# Fitting a Nanobody to a Head Decoration Protein

A site made largely of loops poses a chemical problem: its exposed backbone and polar side chains are already satisfied by water. A binder must replace the hydrogen bonds it displaces while fitting the nonpolar surface between them. Here the site belongs to a head decoration protein from Bacillales, and the binder is a nanobody. All structures and binding effects below are computed, not measured.

Target sequence: MNLNPRVKEYGSQVEILYTVNGSIAKVAGLTLDGSKFTAGAMVKAGTAVSMGANSLCKPWDDADVGKPYLTNHDVFIASAQETVIVGAWEEALVVASKLTGVTEKFKTTAGPRYRYF

Starting nanobody: EVQLLESGGGEVQPGGSLRLSCAASGFTVSDYFMSWYRQAPGKQREWVSHITVDGNTRYAESVKGRFTISRDNAKNTLYLQMSSLRAEDTAVYYCARHKDEIAIKDTVWGQGTLVTVKP

Modelled complex:
Amino acid sequence: MNLNPRVKEYGSQVEILYTVNGSIAKVAGLTLDGSKFTAGAMVKAGTAVSMGANSLCKPWDDADVGKPYLTNHDVFIASAQETVIVGAWEEALVVASKLTGVTEKFKTTAGPRYRYF
Amino acid sequence: EVQLLESGGGEVQPGGSLRLSCAASGFTVSDYFMSWYRQAPGKQREWVSHITVDGNTRYAESVKGRFTISRDNAKNTLYLQMSSLRAEDTAVYYCARHKDEIAIKDTVWGQGTLVTVKP
Repeated sequence: MNLNPRVKEYGSQVEILYTVNGSIAKVAGLTLDGSKFTAGAMVKAGTAVSMGANSLCKPWDDADVGKPYLTNHDVFIASAQETVIVGAWEEALVVASKLTGVTEKFKTTAGPRYRYF
Repeated sequence: EVQLLESGGGEVQPGGSLRLSCAASGFTVSDYFMSWYRQAPGKQREWVSHITVDGNTRYAESVKGRFTISRDNAKNTLYLQMSSLRAEDTAVYYCARHKDEIAIKDTVWGQGTLVTVKP
């Protein structure tokens, strides 16, 4: 019997963290709008997304007015008609080289929620 | 100016084969995440296949094992080799250049080429 069946999964969720100290997971995670992603895409941990007023998220774009988030594990977008649930960090100290789609506008919009190393 | 020009569509009998071509200008095909999509009459555009900058390929389940995406960097051209064609493959096929591997926004689309699989 494997007494720690979740060890690998925990490591995946912390993959982008510089340190676990000060990390706060977003309650209930995020809902990704598949129609805003390329079909067949792997949305890797540490991908910048924008949560809109309808609570659906799309890839970050500097023209966005939504709330910025970083995802915390990999998810696959199988089709444009699906929604996909993914974990995210509300606040975190992150490894900059492991992030996808983070711009200067993302950083300023998120403010002190994320610190980049 | 970035342009994508599809060709190679036409009529074919069930079980037949076609090769679609997408000639690119204004950019280098191997520098981008490239895809094929298709749209049947009255249906939403659906993803068929993609090839990443690193050359990794993926396919929709409905075409897996029958279609092959490839590129020829010397000709700056993306291809879709289609075999074992079925009536449900009838559609306008579009070549697409994506901004990145994630976002559909700012995708450049070709004009499309019609594939008709006759009964």

Numbering runs sequentially along each chain and follows no antibody scheme. Initially, the binder's CDR3 loop lies along target residues Lys36 to Thr38 and reaches Pro59 and Asp61. CDR1, CDR2 and framework Trp47 cover target Thr38 to Gly40, while framework Gln44 hydrogen-bonds to target Gln81. Each mutant is made from, and compared with, the best design so far, called the incumbent.

## 1. Asp100Ser+Ala103Tyr

Predicted affinity increases with Asp100Ser+Ala103Tyr, both in CDR3. Alanine reaches only target Pro59, whereas tyrosine also lies against target Lys36 and Asp61, hydrogen-bonding to the latter. Both new residues form hydrogen bonds involving backbone with target Thr38, which the old aspartate only grazes. The ring plausibly covers surface that a methyl group leaves bare, although either mutation could supply the gain. Both are carried forward.

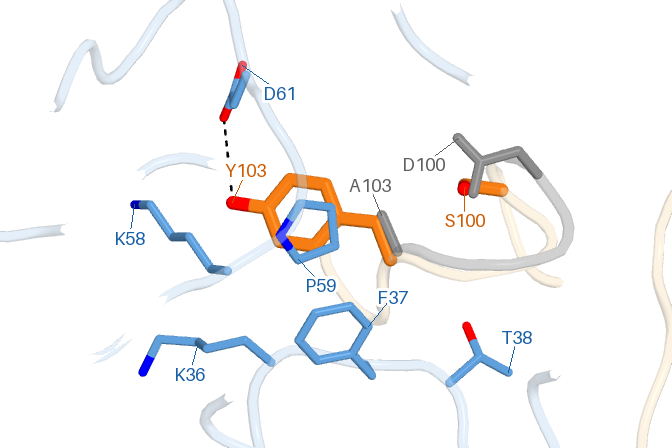
Ala103Tyr and Asp100Ser, with old side chains gray, new ones orange, and target residues including Lys36, Thr38, Pro59 and Asp61 blue. In every panel, a dashed line is a polar contact in that particular model; the description keeps to bonds found in a majority of the models.

## 2. Phe33Tyr+His98Tyr

Phe33Tyr+His98Tyr is predicted to be severely damaging. In the incumbent, Phe33 of CDR1 and His98 of CDR3 both rest on target Thr38. The mutant cannot be placed reliably, so crowding of that threonine by two enlarged side chains is only a conjecture.

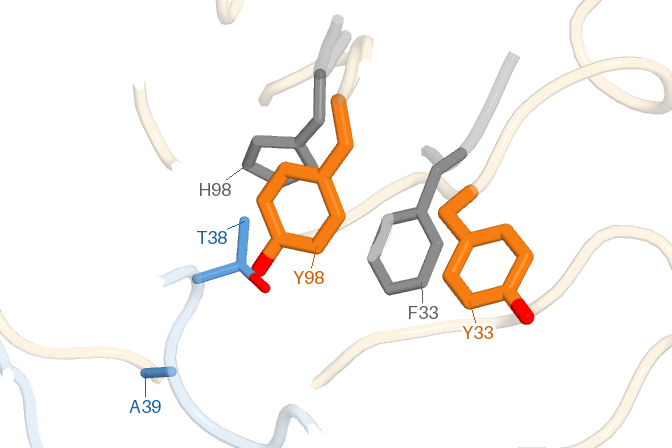
His98Tyr and Phe33Tyr near target Thr38 and Ala39.

## 3. His98Leu+Glu101Phe

With His98Leu+Glu101Phe, the nanobody is far less likely to bind, by the model. CDR3 gives up the histidine lying against target Thr38 and a glutamate that skims target Thr38 and Ala41. Two hydrophobic replacements may disturb the loop, but no dependable complex emerges to show how.

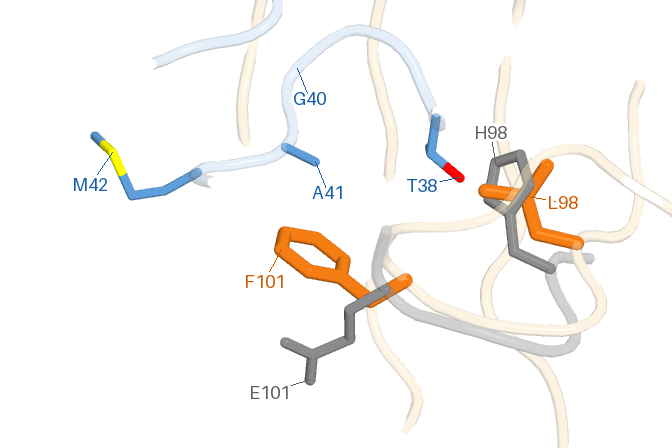
Glu101Phe and His98Leu near target Thr38, Gly40, Ala41 and Met42.

## 4. His50Leu+Arg58Thr

The modelled interaction gets stronger with His50Leu+Arg58Thr in CDR2. Leucine, like histidine, sits against target Gly40. Threonine retains arginine's contact with target Phe76 and adds a hydrogen bond to the Gly40 backbone. Glycine leaves its backbone accessible, which may suit a short hydroxyl-bearing partner.

Elsewhere, binder Phe33, Trp47 and Ile102 gain contact with target Ala41, Ala78 and Thr100, respectively, while binder Tyr37 and Ile102 release target Ala39 and Ala41. Both mutations join the incumbent, their separate contributions unresolved.

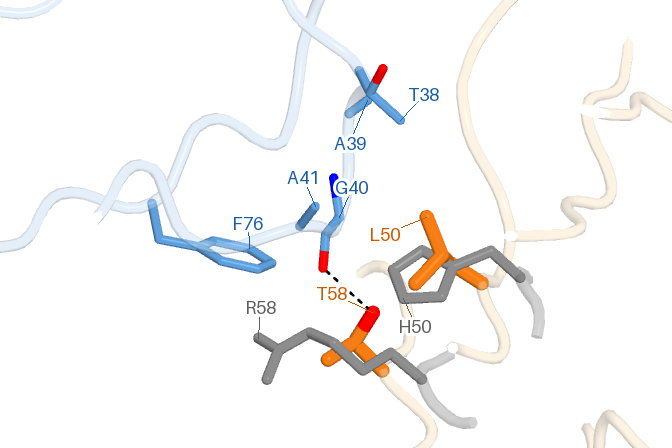
His50Leu and Arg58Thr beside target Thr38 to Ala41 and Phe76.

## 5. Thr58Val+Ile104Trp

Thr58Val+Ile104Trp is predicted to weaken binding greatly. Valine matches threonine's shape but lacks a hydroxyl to offer target Gly40. In CDR3, Ile104 pairs its backbone with target Lys36 and nestles against Lys36 and Thr38, where tryptophan may be too bulky. The mutant's placement is too uncertain to test either idea.

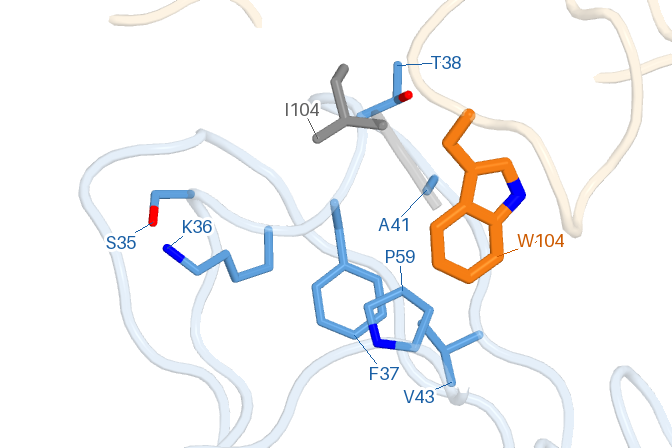
Ile104Trp among target residues including Lys36, Phe37 and Thr38.

## 6. Leu50Phe+Lys105Leu

Predicted affinity decreases sharply with Leu50Phe+Lys105Leu. Leucine cannot maintain the salt bridge from CDR3 Lys105 to target Asp61, and phenylalanine may overfill the space beside target Gly40. Both explanations rest on chemistry, since the model finds no convincing arrangement.

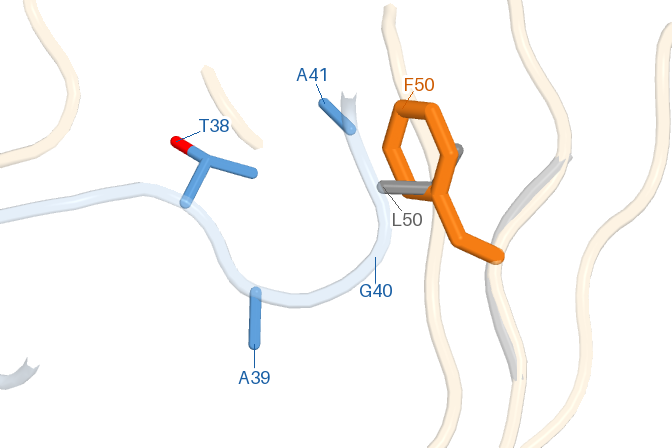
Leu50Phe, laid onto the incumbent's pose, near target Thr38 to Ala41.

## 7. Leu50Thr+Tyr103Met

Leu50Thr+Tyr103Met makes the modelled interaction much weaker. Binder Thr50 exchanges packing against target Gly40 for a hydrogen bond to the neighboring Ala39 backbone. Methionine keeps target Thr38 and Pro59 but loses Lys36 and Asp61. The new polar contact apparently cannot repay the lost packing.

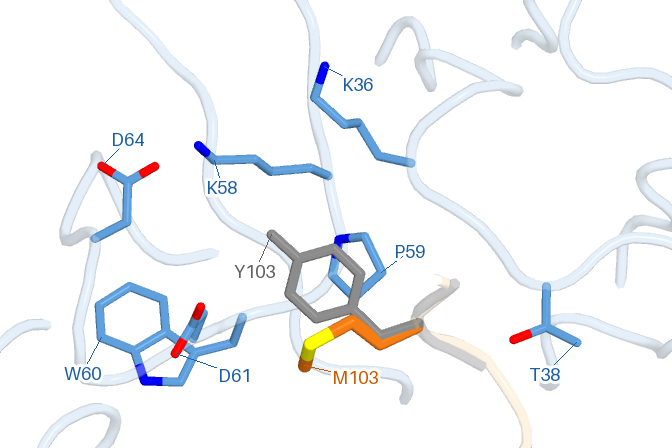
Tyr103Met with target residues including Lys36, Pro59 and Asp61.

## 8. Leu50Met+Ile104Trp

The Leu50Met+Ile104Trp mutant is much less likely to bind, by the model, and has no trustworthy bound structure. A more flexible chain replaces the leucine at target Gly40, and a broad indole replaces the isoleucine at target Lys36 and Thr38. Tryptophan is suspect because mutant 5 shares it, but neither mutant tests it alone.

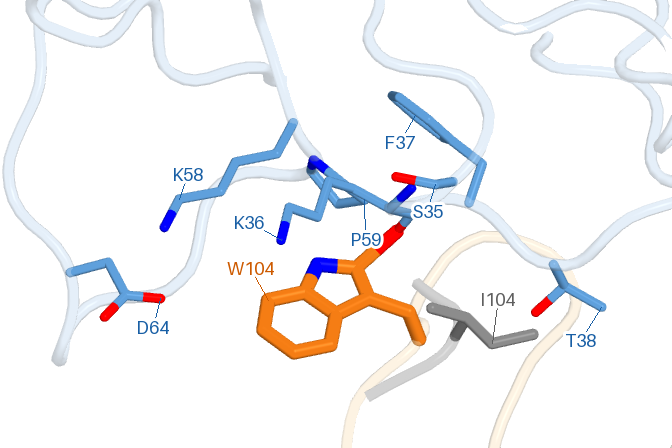
Ile104Trp with target residues including Lys36, Thr38 and Pro59.

## 9. Leu50Ile+Ile104Val

Leu50Ile+Ile104Val is predicted to be highly damaging. Binder Ile50 still meets target Gly40, and binder Val104 touches target Lys36 and Phe37, but the backbone pairing with Lys36 disappears. Target Thr38 also switches its backbone partner from binder Ile102 to Glu101. Even conservative mutations, it seems, can shift the loop's register, meaning which residues pair across the interface.

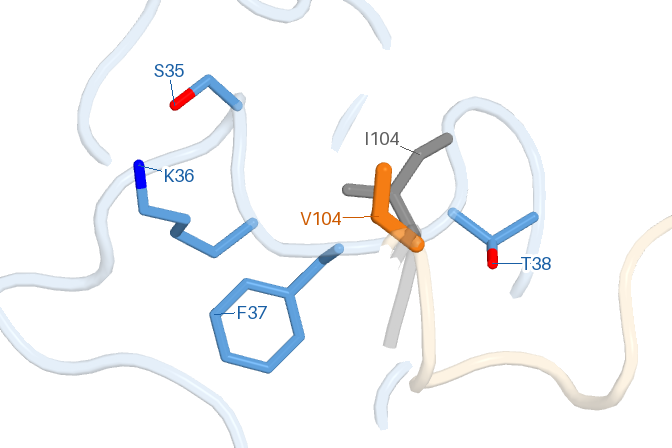
Ile104Val beside target Ser35 to Thr38.

## 10. Ser100Asp+Tyr103Trp

Ser100Asp+Tyr103Trp is predicted to weaken binding. Both positions keep their hydrogen bonds to target Thr38, but the larger ring trades target Lys36 for Lys58 while retaining Pro59 and Asp61. That shift, or the restored negative charge, may outweigh a new salt bridge between binder Glu101 and target Lys44.

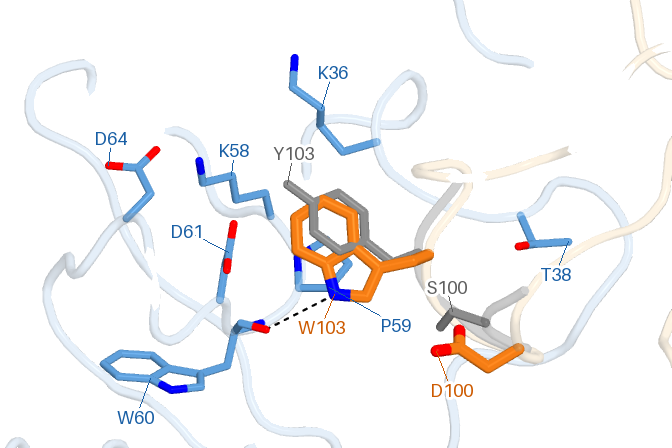
Tyr103Trp and Ser100Asp with target residues including Lys36, Thr38, Lys58 and Asp61.

## 11. His98Tyr+Ile104Gln

With His98Tyr+Ile104Gln, predicted affinity decreases steeply. Both original residues contact target Thr38. Tyrosine adds bulk, while glutamine brings an amide, costly to bury, in place of a hydrocarbon. The complex is too poorly defined to reveal which matters.

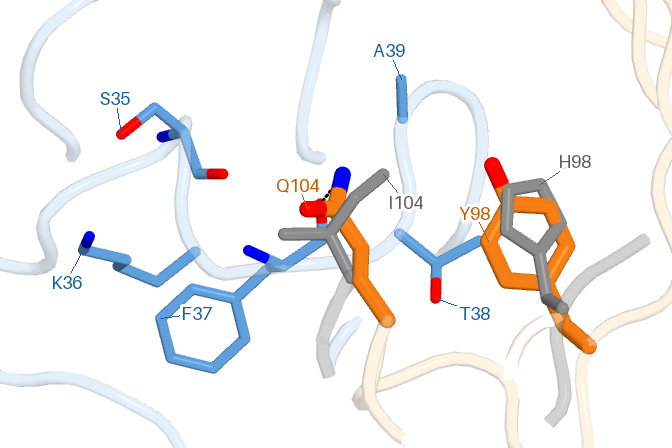
Ile104Gln and His98Tyr near target Ser35 to Ala39.

## 12. Tyr103Glu+Ile104Leu

The modelled interaction gets weaker with Tyr103Glu+Ile104Leu. Glutamate abandons the ring's packing and merely brushes target Thr38, perhaps repelled by target Asp61. Leucine lies along target Lys36 to Thr38 without isoleucine's backbone hydrogen bond, and target Thr38 again pairs with binder Glu101 instead of Ile102. Hydrophobicity alone does not appear to secure the register.

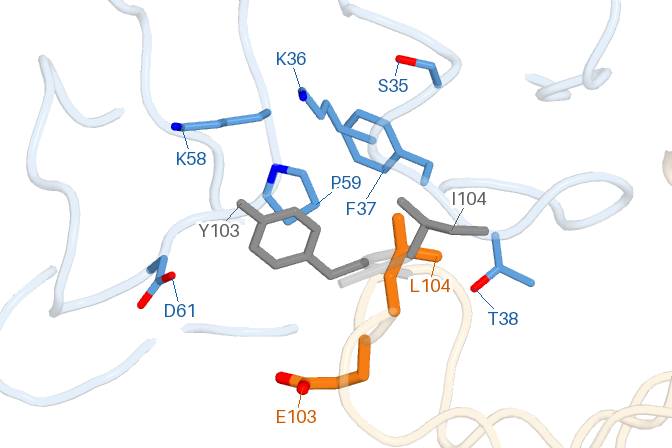
Ile104Leu and Tyr103Glu with target residues including Lys36, Thr38, Pro59 and Asp61.

## 13. Leu50Ile+Tyr103Phe

Leu50Ile+Tyr103Phe leaves the nanobody less likely to bind, by the model. Both positions keep their partners, so their own contacts do not explain the decline. Elsewhere, binder Ile102 loses target Thr100, and binder Ile104 loses target Thr38. Mutant 9 shares Leu50Ile and suffers more, suggesting that Ile104Val costs more than removing the tyrosine hydroxyl.

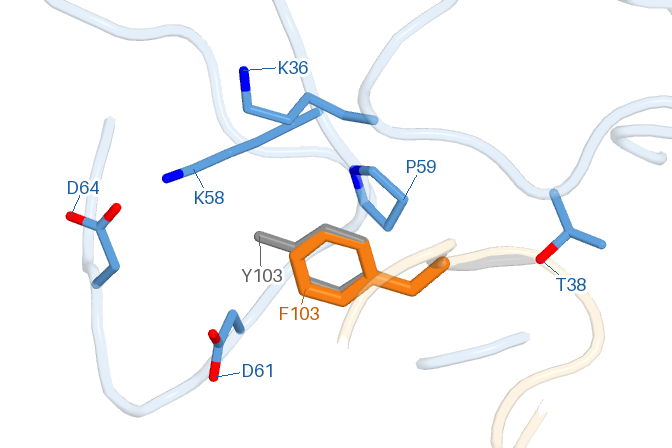
Tyr103Phe with target residues including Lys36, Thr38, Pro59 and Asp61.

## 14. Thr58Val+Ile104Tyr

Thr58Val+Ile104Tyr is predicted to be very damaging. As in mutant 5, the hydroxyl facing target Gly40 is removed, an aromatic replaces the isoleucine at target Lys36, and no reliable placement results. The shared valine prevents blaming ring size alone.

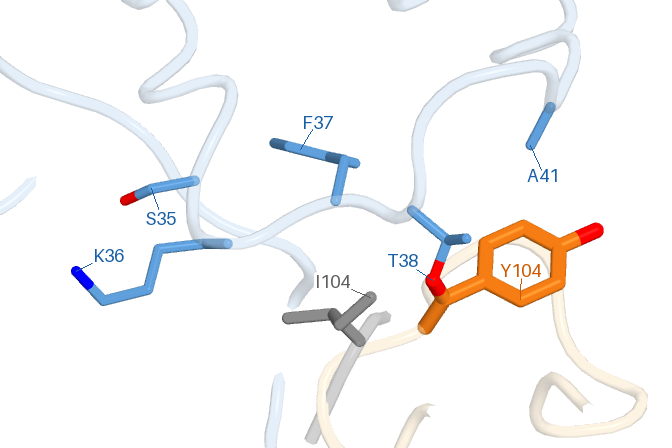
Ile104Tyr near target Ser35 to Thr38 and Ala41.

## 15. Ile104Glu+Lys105His

Predicted affinity decreases greatly with Ile104Glu+Lys105His. Neither new residue holds a persistent contact, so the backbone pairing with target Lys36 and the salt bridge to target Asp61 both vanish. The register at target Thr38 slips as well. Histidine, shorter than lysine and mostly neutral, is probably a poor partner for aspartate here.

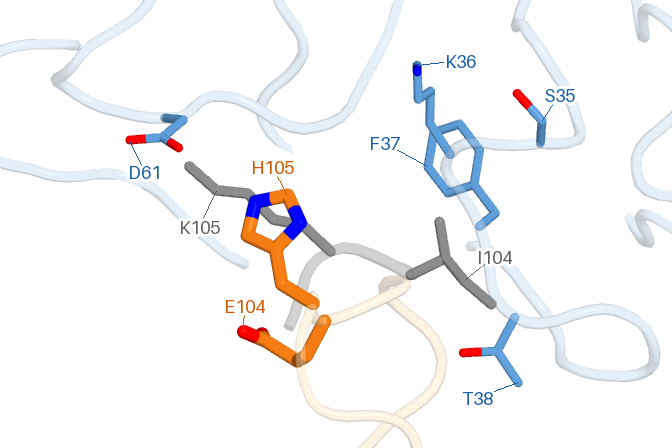
Ile104Glu and Lys105His near target Ser35 to Thr38 and Asp61.

## 16. Ile102Met+Ile104Asp

Ile102Met+Ile104Asp is predicted to weaken binding severely. Methionine keeps target Pro59 and Thr100 and adds Thr47, but aspartate finds no lasting partner. The backbone bonds to target Thr38 and Lys36 pass to binder Glu101 and Tyr103, each one residue earlier. The loop may slide to keep the new carboxylate in water.

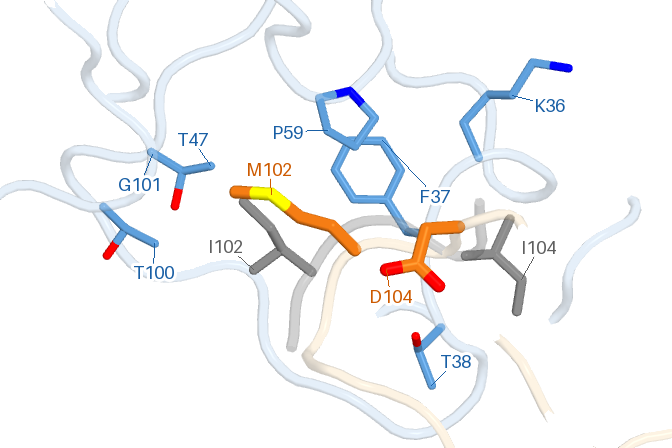
Ile102Met and Ile104Asp with target residues including Lys36, Thr38, Thr47, Pro59 and Thr100.

## 17. Leu50His+Tyr103Ser

The modelled interaction gets far weaker with Leu50His+Tyr103Ser. Histidine still touches target Gly40, but binder Thr58 loses its hydrogen bond there. Serine retains target Thr38 and Pro59 and loses Lys36 and Asp61, suggesting that a hydroxyl without the ring covers too little surface.

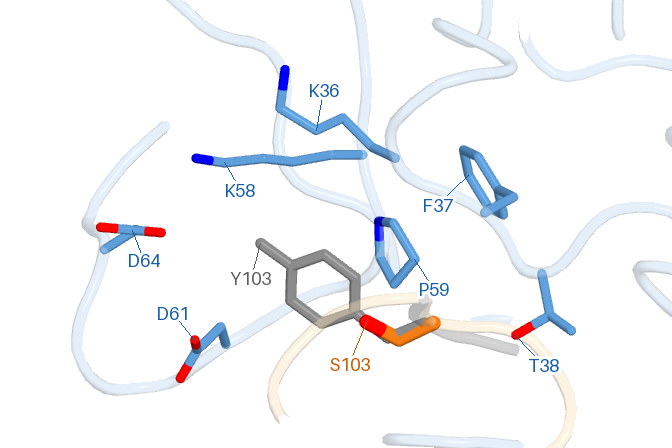
Tyr103Ser with target residues including Lys36, Thr38, Pro59 and Asp61.

## 18. Leu50His+Thr58Trp

By the model, Leu50His+Thr58Trp makes binding far less likely. Histidine stays against target Gly40, but tryptophan keeps neither the hydrogen bond to that residue nor the contact with target Phe76. Several neighboring changes from mutant 4 reverse, including binder Trp47's contact with target Ala78. This CDR2 pair may therefore influence how the whole nanobody sits.

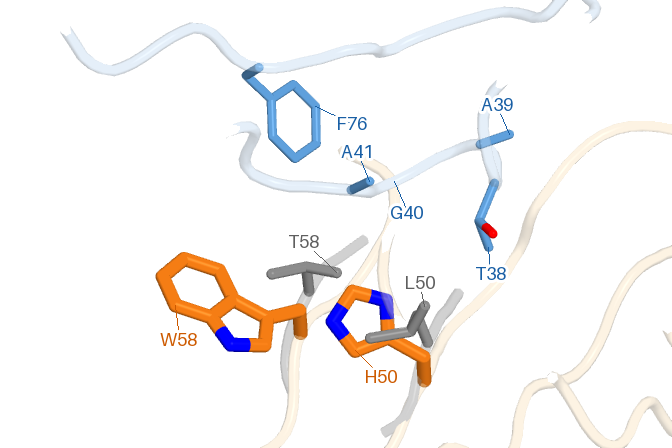
Leu50His and Thr58Trp beside target Thr38 to Ala41 and Phe76.

## 19. Phe33Ile+Ser100Lys

Phe33Ile+Ser100Lys is predicted to be damaging. Isoleucine loses the ring's contact with target Ala41, lysine loses serine's hydrogen bond to target Thr38, and neither settles on another partner. The first may lack reach, while the second may prefer solvent.

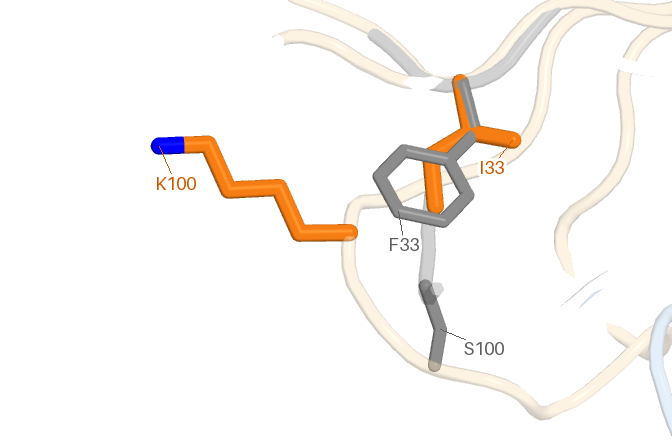
Ser100Lys and Phe33Ile, with the old binder laid onto the new pose and no target residue near enough to draw.

## What the target asks of a binder

The best design is mutant 4, which carries His50Leu+Arg58Thr+Asp100Ser+Ala103Tyr. Its predicted binding is much stronger than that of the start, and its interface is modelled with moderate confidence.

Final nanobody: EVQLLESGGGEVQPGGSLRLSCAASGFTVSDYFMSWYRQAPGKQREWVSLITVDGNTTYAESVKGRFTISRDNAKNTLYLQMSSLRAEDTAVYYCARHKSEIYIKDTVWGQGTLVTVKP

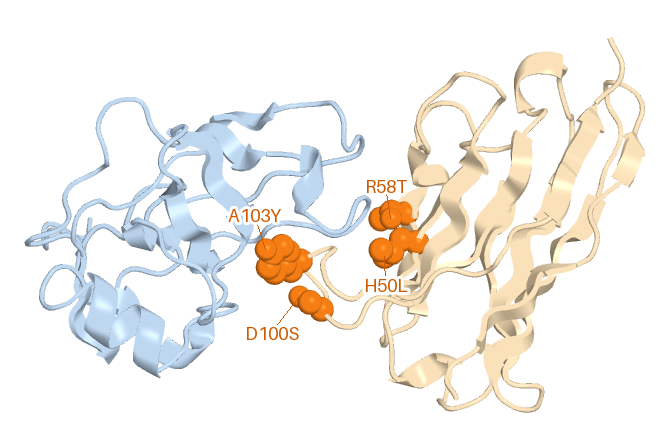
The final complex, with target pale blue, binder pale orange, and side chains that differ from the start as orange spheres.

Because every mutant changes two residues, preferences at single positions are inferences. The predictions favor a CDR3 whose Ile102 and Ile104 pair backbone to backbone with target Thr38 and Lys36. Around that pairing, they favor binder Tyr103 spread across target Lys36, Pro59 and Asp61, a small polar Ser100 beside target Thr38, and a positive Lys105 opposite target Asp61.

In CDR2, they favor nonpolar Leu50 against target Gly40 and a short, hydroxyl-bearing Thr58 bonded to that glycine's backbone. Binder Phe33 and His98 are best retained against target Ala41 and Thr38. Framework Gln44 and Trp47 also make contacts, though no mutant tests them.

The predictions argue against added bulk at binder positions 50, 58 and 98, removal of the ring at 103, and loss of the charge at 105. Most consistently, they disfavor replacing binder Ile104: every mutant that does so, whether with an aromatic, polar, acidic or similar aliphatic residue, has lower predicted affinity.